Interviewer: This site on macrophage migration inhibitory factor (MIF) from Oscillospiraceae combines charged helices with nonpolar loop patches. How can an antibody cover it without stranding charges away from water?

The MIF sequence: MPYVQVRVSVPLTQEQIEKLAAETLNSIDLIPGKSAPVTMAEIIPDCNLYFGTVDGEPCAIVDVAANNSPDSTDLKAYSKHVCKALNEIAGIELGRIYIKHHANPEWHTGRMFIE

The starting antibody Fv: VH: EVQLQQSGPELVKPGASVKMSCKASGYTYTEVLDHWVKQKPGQGLEWIGYILPDFDIIKYNEKFKGKATLTSDKSSSTAYMELSSLTSEDSAVYYCAREDSFGYWGQGTLVTVSA VL: DIVMTQSPATLSVTPGDRVSLSCRASQSILQTLHWYRQKSHESPRLLIKYADMLASGIPSRFSGSGSGSDFTLSINSVEPEDVGVYYCQNGMYVPFTFGSGTKLEIK

Modelled complex:
Amino acid sequence: MPYVQVRVSVPLTQEQIEKLAAETLNSIDLIPGKSAPVTMAEIIPDCNLYFGTVDGEPCAIVDVAANNSPDSTDLKAYSKHVCKALNEIAGIELGRIYIKHHANPEWHTGRMFIE
Amino acid sequence: EVQLQQSGPELVKPGASVKMSCKASGYTYTEVLDHWVKQKPGQGLEWIGYILPDFDIIKYNEKFKGKATLTSDKSSSTAYMELSSLTSEDSAVYYCAREDSFGYWGQGTLVTVSA
Amino acid sequence: DIVMTQSPATLSVTPGDRVSLSCRASQSILQTLHWYRQKSHESPRLLIKYADMLASGIPSRFSGSGSGSDFTLSINSVEPEDVGVYYCQNGMYVPFTFGSGTKLEIK
């Protein structure tokens, strides 16, 4: 059930979007108990996203929602992987990336409620 | 401590079927993949498929479609694999493994197909 | 299917040696590459996940590198307990294929 939303302030090619999606999906089990087949990743390029000032410099913010609240050390490996992917694929400097982790215990799939 | 305990060795005749089990204990996560892997004596590893118990998501290696059937019992944290129409080519050790990155492995179930 | 090619097939070393094991994928799998060691008569054990991340409980003498189609597992000082067969695995595309293995032996 994880949902990972990646917003970047720059345009991305379709290839860059798919590579970022793959990196965020395929590495999700760096968060204990998570699996790629039930994870959604959304890659949103060209966001009106500004960091510190209105200067047009590349930046990104990522939201990671999951149904549990693991220890923060368990979240660091996934966050580092996503930061590396954003830097290498999209050219975003590490100091201009925020990643937020959210514990959302209530989920409903198309078939059932998950607690 | 996480443990994957597999059912004991099986000696079976050609044409029969066998069903083996893999029970997880010490594991608090329910939304992870259960993989199955074949290893013929003295040979490498071959992925059979996975099941995600709570979501009825099953994926097979095409080579094992019609040979292997994956099921699970959510209440007992047990995954099952049934092999049908057994031949000598099915004689192998069969492992279960958990997580996308196969972080935990069972001890293996030896299947011997002998006339 | 992605073919995973490992080299060398066998590597004979002296304890304390630094060794490198090679794995090549027939097409890009980005960083979704895992490494396992299988000791004689044991199940495989995860060593490295996602190309360069050390699995829990694995000694720091193990490291991984690479991305795309070329990957390396390194052991910076081989110990006698490291004897076994090392497998790389495509974790990106179904079927999740394994390499044929590199057997590590002590002279």

Designer: It has to match both shape and polarity. Every structure and outcome here is computed, with designs judged at their predicted interface, not measured. Numbering is sequential along each chain.

Interviewer: What happens with heavy-chain V32S and D100L plus light-chain L30N?

Designer: Predicted binding is far weaker. Originally, heavy-chain V32 touches MIF G33, light-chain L30 meets MIF K19 and E23, and D100 in CDR-H3 hydrogen-bonds to the MIF A36 backbone. Leucine's side chain cannot hydrogen-bond, but the mutant has no reliable placement to confirm a cause.

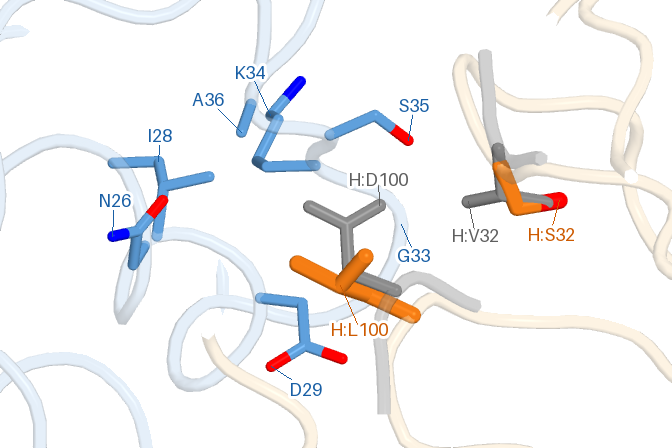
Heavy-chain D100L and V32S near MIF D29, G33 and A36, with old side chains gray, new ones orange and target residues blue. Throughout, dashed lines are the polar contacts of just the one model drawn; the text follows the consensus of the predictions, so the two can differ.

Interviewer: And heavy-chain F55Y with light-chain Y50P?

Designer: Predicted affinity decreases. Light-chain Y50, in CDR-L2, lies along MIF N26, S27, D29 and L30. Proline hardly reaches that helix, and light-chain D52 loses its salt bridge to MIF K84. Heavy-chain Y55 also trades MIF M1 for I114, so either mutation may contribute.

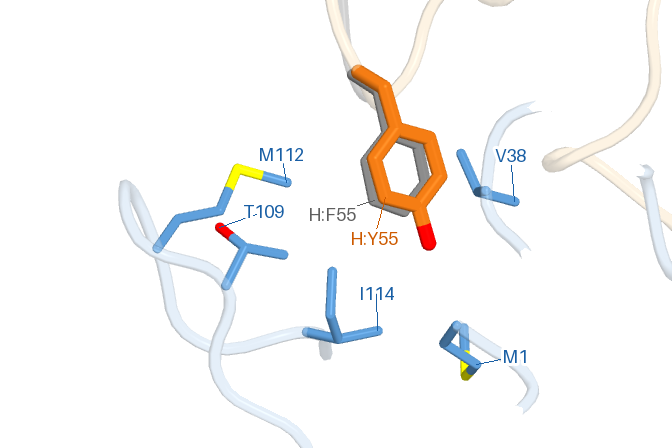
Heavy-chain F55Y near MIF M1, V38 and I114.

Interviewer: What about heavy-chain Y29G and F55L?

Designer: The modelled interface deteriorates. Y29 in CDR-H1 covers MIF P32 and G33, whereas glycine only grazes G33. In CDR-H2, leucine keeps MIF V38 but loses M1. Both rings seem to supply useful surface.

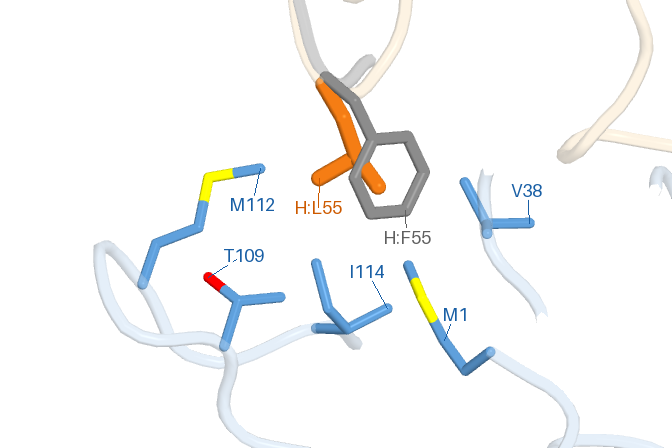
Heavy-chain F55L beside MIF M1 and V38.

Interviewer: Heavy-chain D100S with light-chain Y50T?

Designer: Predicted affinity decreases sharply, and no dependable binding pose emerges. Both original residues contact MIF D29, so shortening them together plausibly undermines the middle of the interface.

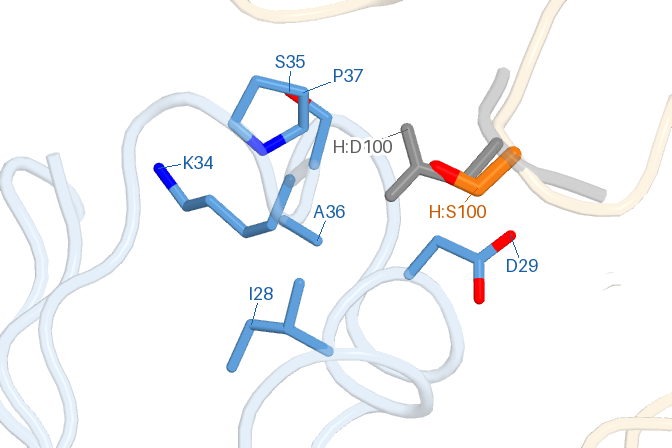
Heavy-chain D100S near MIF D29, S35 and A36.

Interviewer: How do heavy-chain Y50F and E99D fare?

Designer: They are predicted to diminish binding greatly, leaving the pose uncertain. This tyrosine only brushes MIF P37, and E99 sits near the like-charged MIF D29. Those contacts do not explain so large a loss.

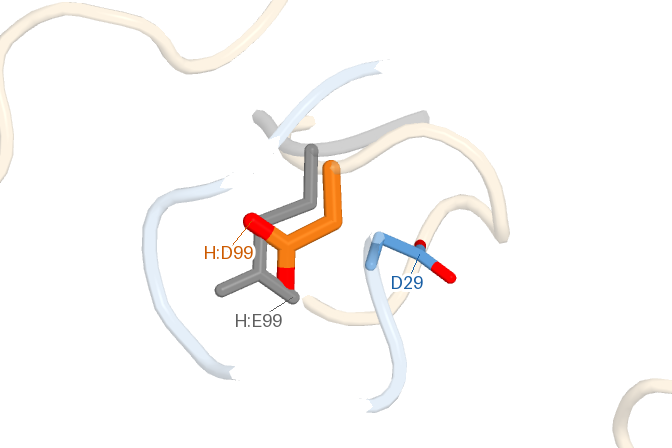
Heavy-chain E99D beside MIF D29.

Interviewer: Heavy-chain D54N and light-chain Y50F?

Designer: Predicted binding is about the same. Heavy-chain residue 54 skims MIF M112 either way. Phenylalanine loses tyrosine's hydrogen bonds to MIF N26 and D29 but retains the packing, suggesting that the ring matters more than its hydroxyl.

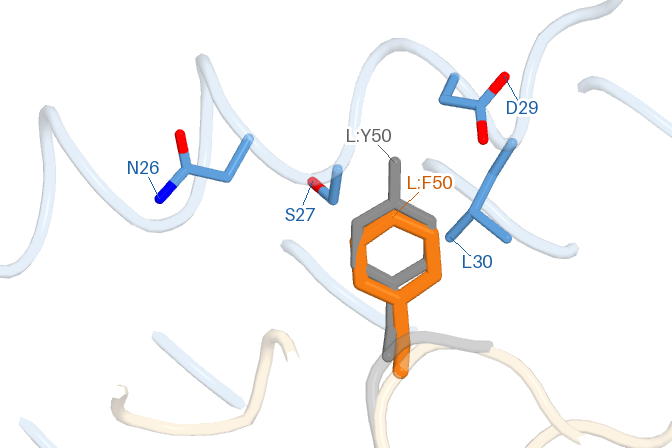
Light-chain Y50F against MIF N26, S27, D29 and L30.

Interviewer: What of heavy-chain L52I and D54T?

Designer: Predicted affinity holds steady. Isoleucine meets MIF P37 where leucine meets V38, and threonine only skirts MIF M112 and I114. This edge of CDR-H2 appears tolerant.

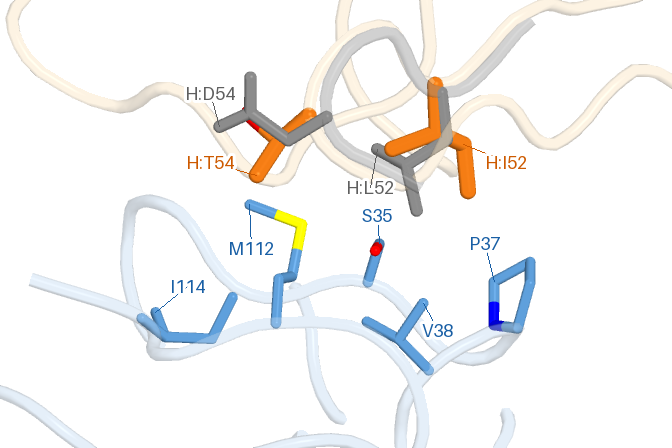
Heavy-chain L52I and D54T near MIF P37, V38 and M112.

Interviewer: And heavy-chain Y29L with S101N?

Designer: Predicted binding is weaker. Asparagine preserves serine's hydrogen bonds to MIF D29, although light-chain Y50 stops packing against that residue. Leucine loses hold of MIF P32 and G33, which may be the greater cost.

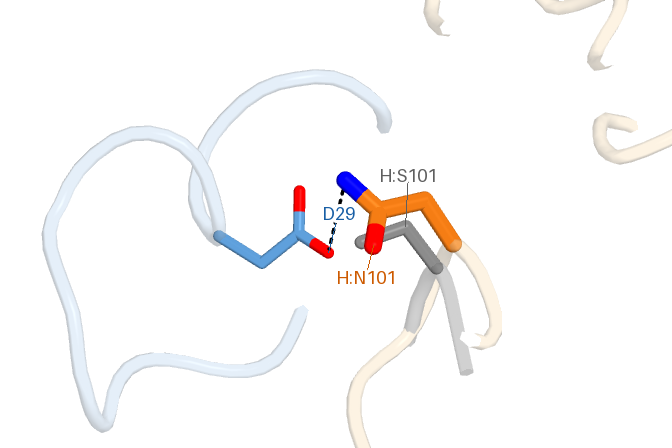
Heavy-chain S101N beside MIF D29.

Interviewer: Heavy-chain E31F and D100T, with light-chain M92I?

Designer: The modelled interface deteriorates severely, with no trustworthy pose. Beforehand, heavy-chain E31 and D100 hydrogen-bond to MIF S35 and A36 respectively, while light-chain M92 makes only glancing contact. A disturbed grip on that loop is one possible cause.

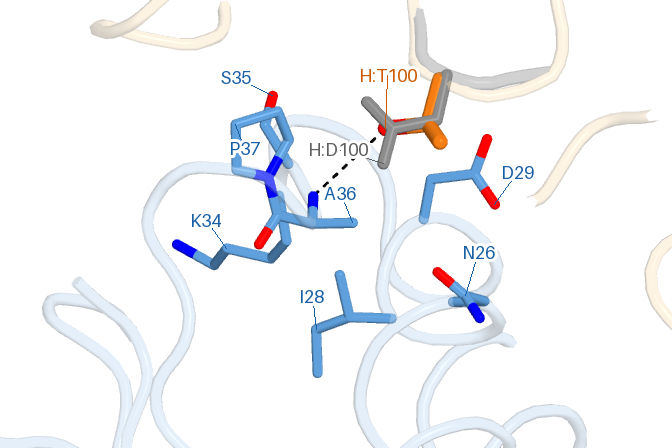
Heavy-chain D100T near MIF D29, S35 and A36.

Interviewer: What about heavy-chain S101D and light-chain Y50A?

Designer: Predicted binding is much weaker, and the complex cannot be placed reliably. Both original side chains hydrogen-bond to MIF D29. Aspartate probably repels it, while alanine removes the ring. The starting antibody remains the working design.

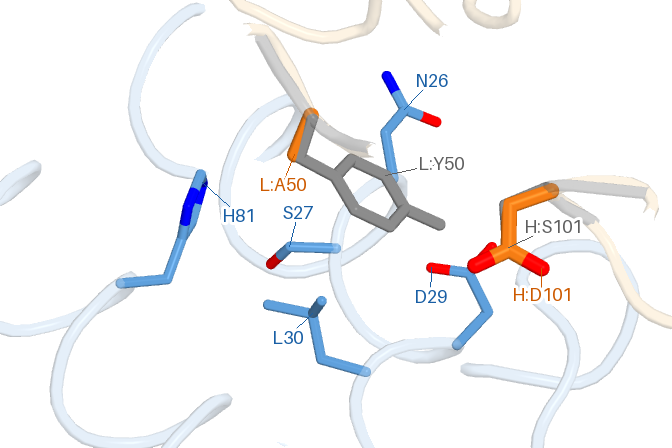
Light-chain Y50A and heavy-chain S101D around MIF N26, D29 and L30.

Interviewer: Light-chain Q31R and M53I?

Designer: Predicted affinity increases, and this becomes the working design. Arginine in CDR-L1 keeps glutamine's contacts with MIF H81 and K84, despite sharing the lysine's charge. Isoleucine retains MIF L30 but loses A77 and H81, while heavy-chain L33 gains MIF S35. The contacts offer no clear explanation.

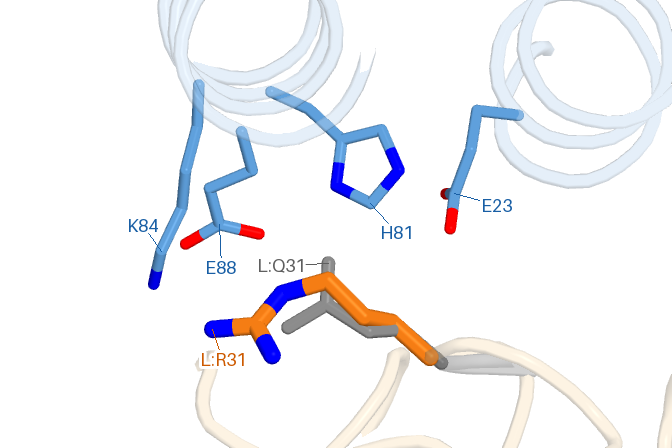
Light-chain Q31R near MIF H81, K84 and E88.

Interviewer: How about light-chain L30S and T32Q?

Designer: Predicted binding is essentially unchanged, so neither is kept. Serine hydrogen-bonds to MIF E23 but gives up K19. Where threonine simply touches MIF N26, glutamine adds hydrogen bonds to A22, E23 and S27. The cost of shedding water may offset these bonds.

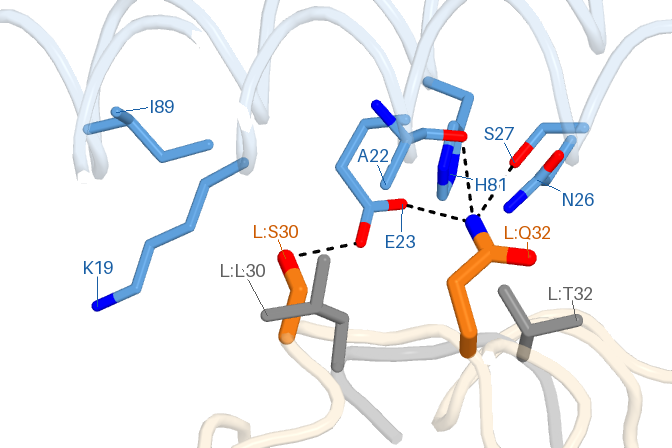
Light-chain L30S and T32Q near MIF A22, E23 and S27.

Interviewer: And light-chain R31F with T32N?

Designer: The pair is predicted to boost binding and is carried forward. Phenylalanine removes the positive charge beside MIF K84 and extends the packing to E23 and E88. Its backbone hydrogen-bonds to MIF E23, as does the new asparagine, which keeps threonine's contact with MIF N26. Either mutation could be responsible.

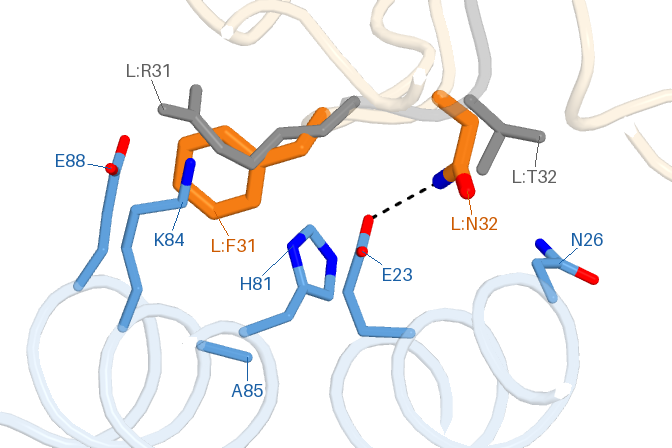
Light-chain R31F and T32N near MIF E23, N26, K84 and E88.

Interviewer: Heavy-chain Y29I with light-chain Y50L?

Designer: Predicted affinity decreases. Isoleucine holds MIF G33 but loses P32. Leucine reaches MIF S27, L30 and H81 but abandons N26 and D29. Branched side chains seem to cover these patches less well than flat rings.

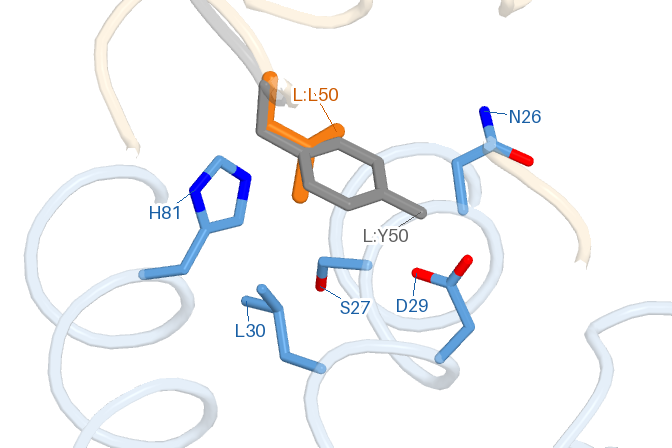
Light-chain Y50L near MIF S27, D29, L30 and H81.

Interviewer: What do light-chain L30S, N32Q and G91A do?

Designer: The modelled interface improves, and all three enter the working design. Serine hydrogen-bonds to MIF E23 while retaining K19. Glutamine keeps asparagine's bond to MIF E23, adds one to S27 and shifts its packing from N26 to A22 and E23. Alanine in CDR-L3 grazes MIF N26, where glycine has no stable contact. Since the same serine and glutamine are neutral in the earlier mutant, light-chain F31 or A91 may make the difference.

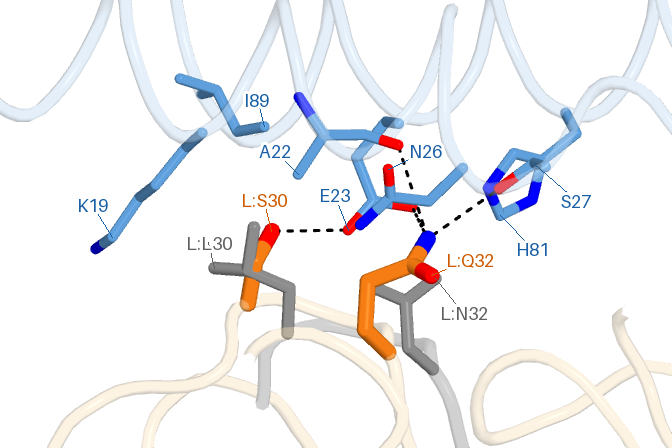
Light-chain L30S and N32Q near MIF K19, A22, E23 and S27.

Interviewer: Light-chain F31H and Q32H?

Designer: They are predicted to diminish binding substantially. Light-chain H31 gains a hydrogen bond to MIF E88 but loses E23, while light-chain H32 keeps MIF E23 but loses S27. Nearby packing on MIF K19 and A22 also disappears, suggesting a poorer fit along that helix.

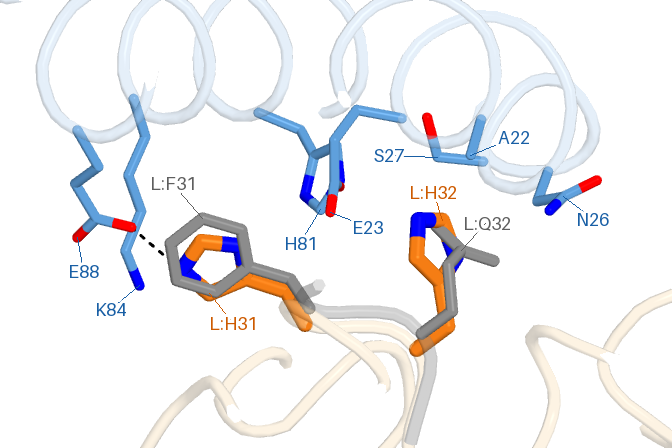
Light-chain F31H and Q32H near MIF E23, S27 and E88.

Interviewer: And heavy-chain L52F with light-chain F31M?

Designer: Predicted affinity stays level, so the working design stands. The new heavy-chain ring adds MIF S35 and P37 to its V38 contact. Methionine preserves light-chain F31's contacts and adds MIF H81, so nonpolar bulk may suffice there.

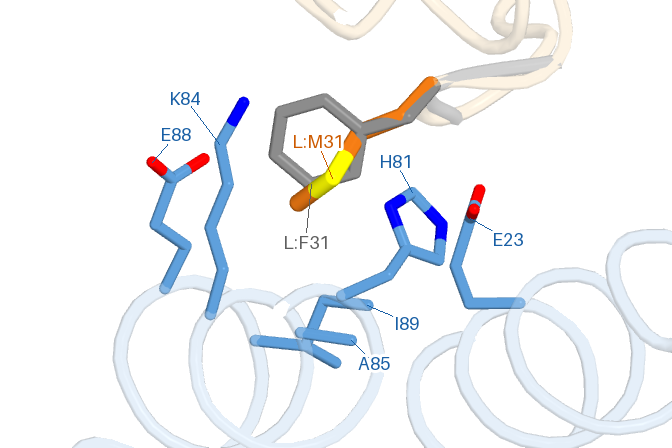
Light-chain F31M near MIF E23, H81, K84 and E88.

Interviewer: What about heavy-chain Y29F and light-chain S30G?

Designer: Predicted binding is weaker. Phenylalanine still covers MIF P32 and G33, whereas glycine loses serine's contact with MIF K19 and its bond to E23. That points toward S30G, though the mutations are not separated.

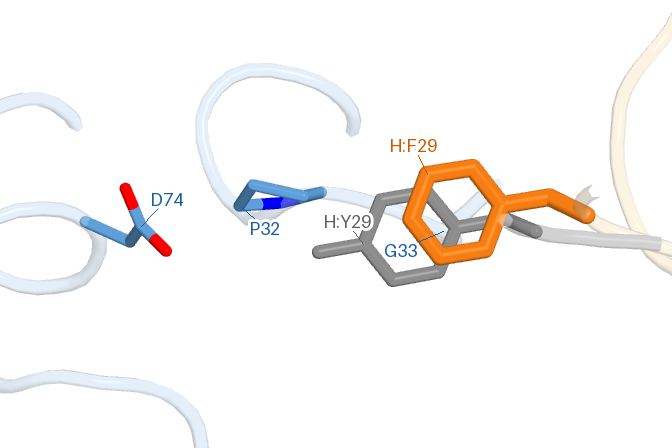
Heavy-chain Y29F near MIF P32, G33 and D74.

Interviewer: Which design comes out best overall?

Designer: The one carrying light-chain L30S, Q31F, T32Q, M53I and G91A, with the heavy chain unchanged. Its predicted binding is far stronger than the starting antibody's, and its interface is modelled with confidence.

Its sequence: VH: EVQLQQSGPELVKPGASVKMSCKASGYTYTEVLDHWVKQKPGQGLEWIGYILPDFDIIKYNEKFKGKATLTSDKSSSTAYMELSSLTSEDSAVYYCAREDSFGYWGQGTLVTVSA VL: DIVMTQSPATLSVTPGDRVSLSCRASQSISFQLHWYRQKSHESPRLLIKYADILASGIPSRFSGSGSGSDFTLSINSVEPEDVGVYYCQNAMYVPFTFGSGTKLEIK

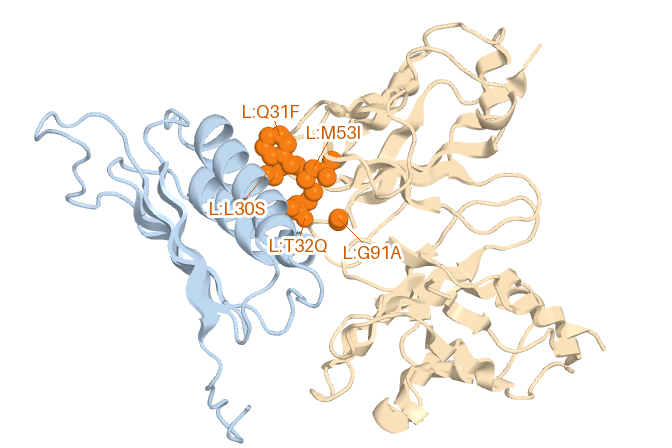
The whole final complex, with MIF pale blue, the antibody pale orange and side chains that differ from the start as orange spheres.

Interviewer: So what does this target want from a binder?

Designer: The predictions favor hydrogen-bonding side chains at light-chain 30 and 32, facing MIF E23 and S27, with a bulky nonpolar residue between them reaching K84 and E88. They favor aromatic rings at light-chain 50, along the helix carrying MIF D29, and at heavy-chain 29 and 55, over MIF P32 and V38. The best model also retains heavy-chain D100 against the MIF loop, a neutral hydrogen-bond donor at heavy-chain 101, and light-chain D52 paired with MIF K84.

They disfavor replacing those rings with nonaromatic residues, altering heavy-chain D100, adding negative charge beside MIF D29, combining heavy-chain Y50F with E99D, or placing histidines at both light-chain 31 and 32. Because every mutant combines mutations, each preference for a single position remains an inference.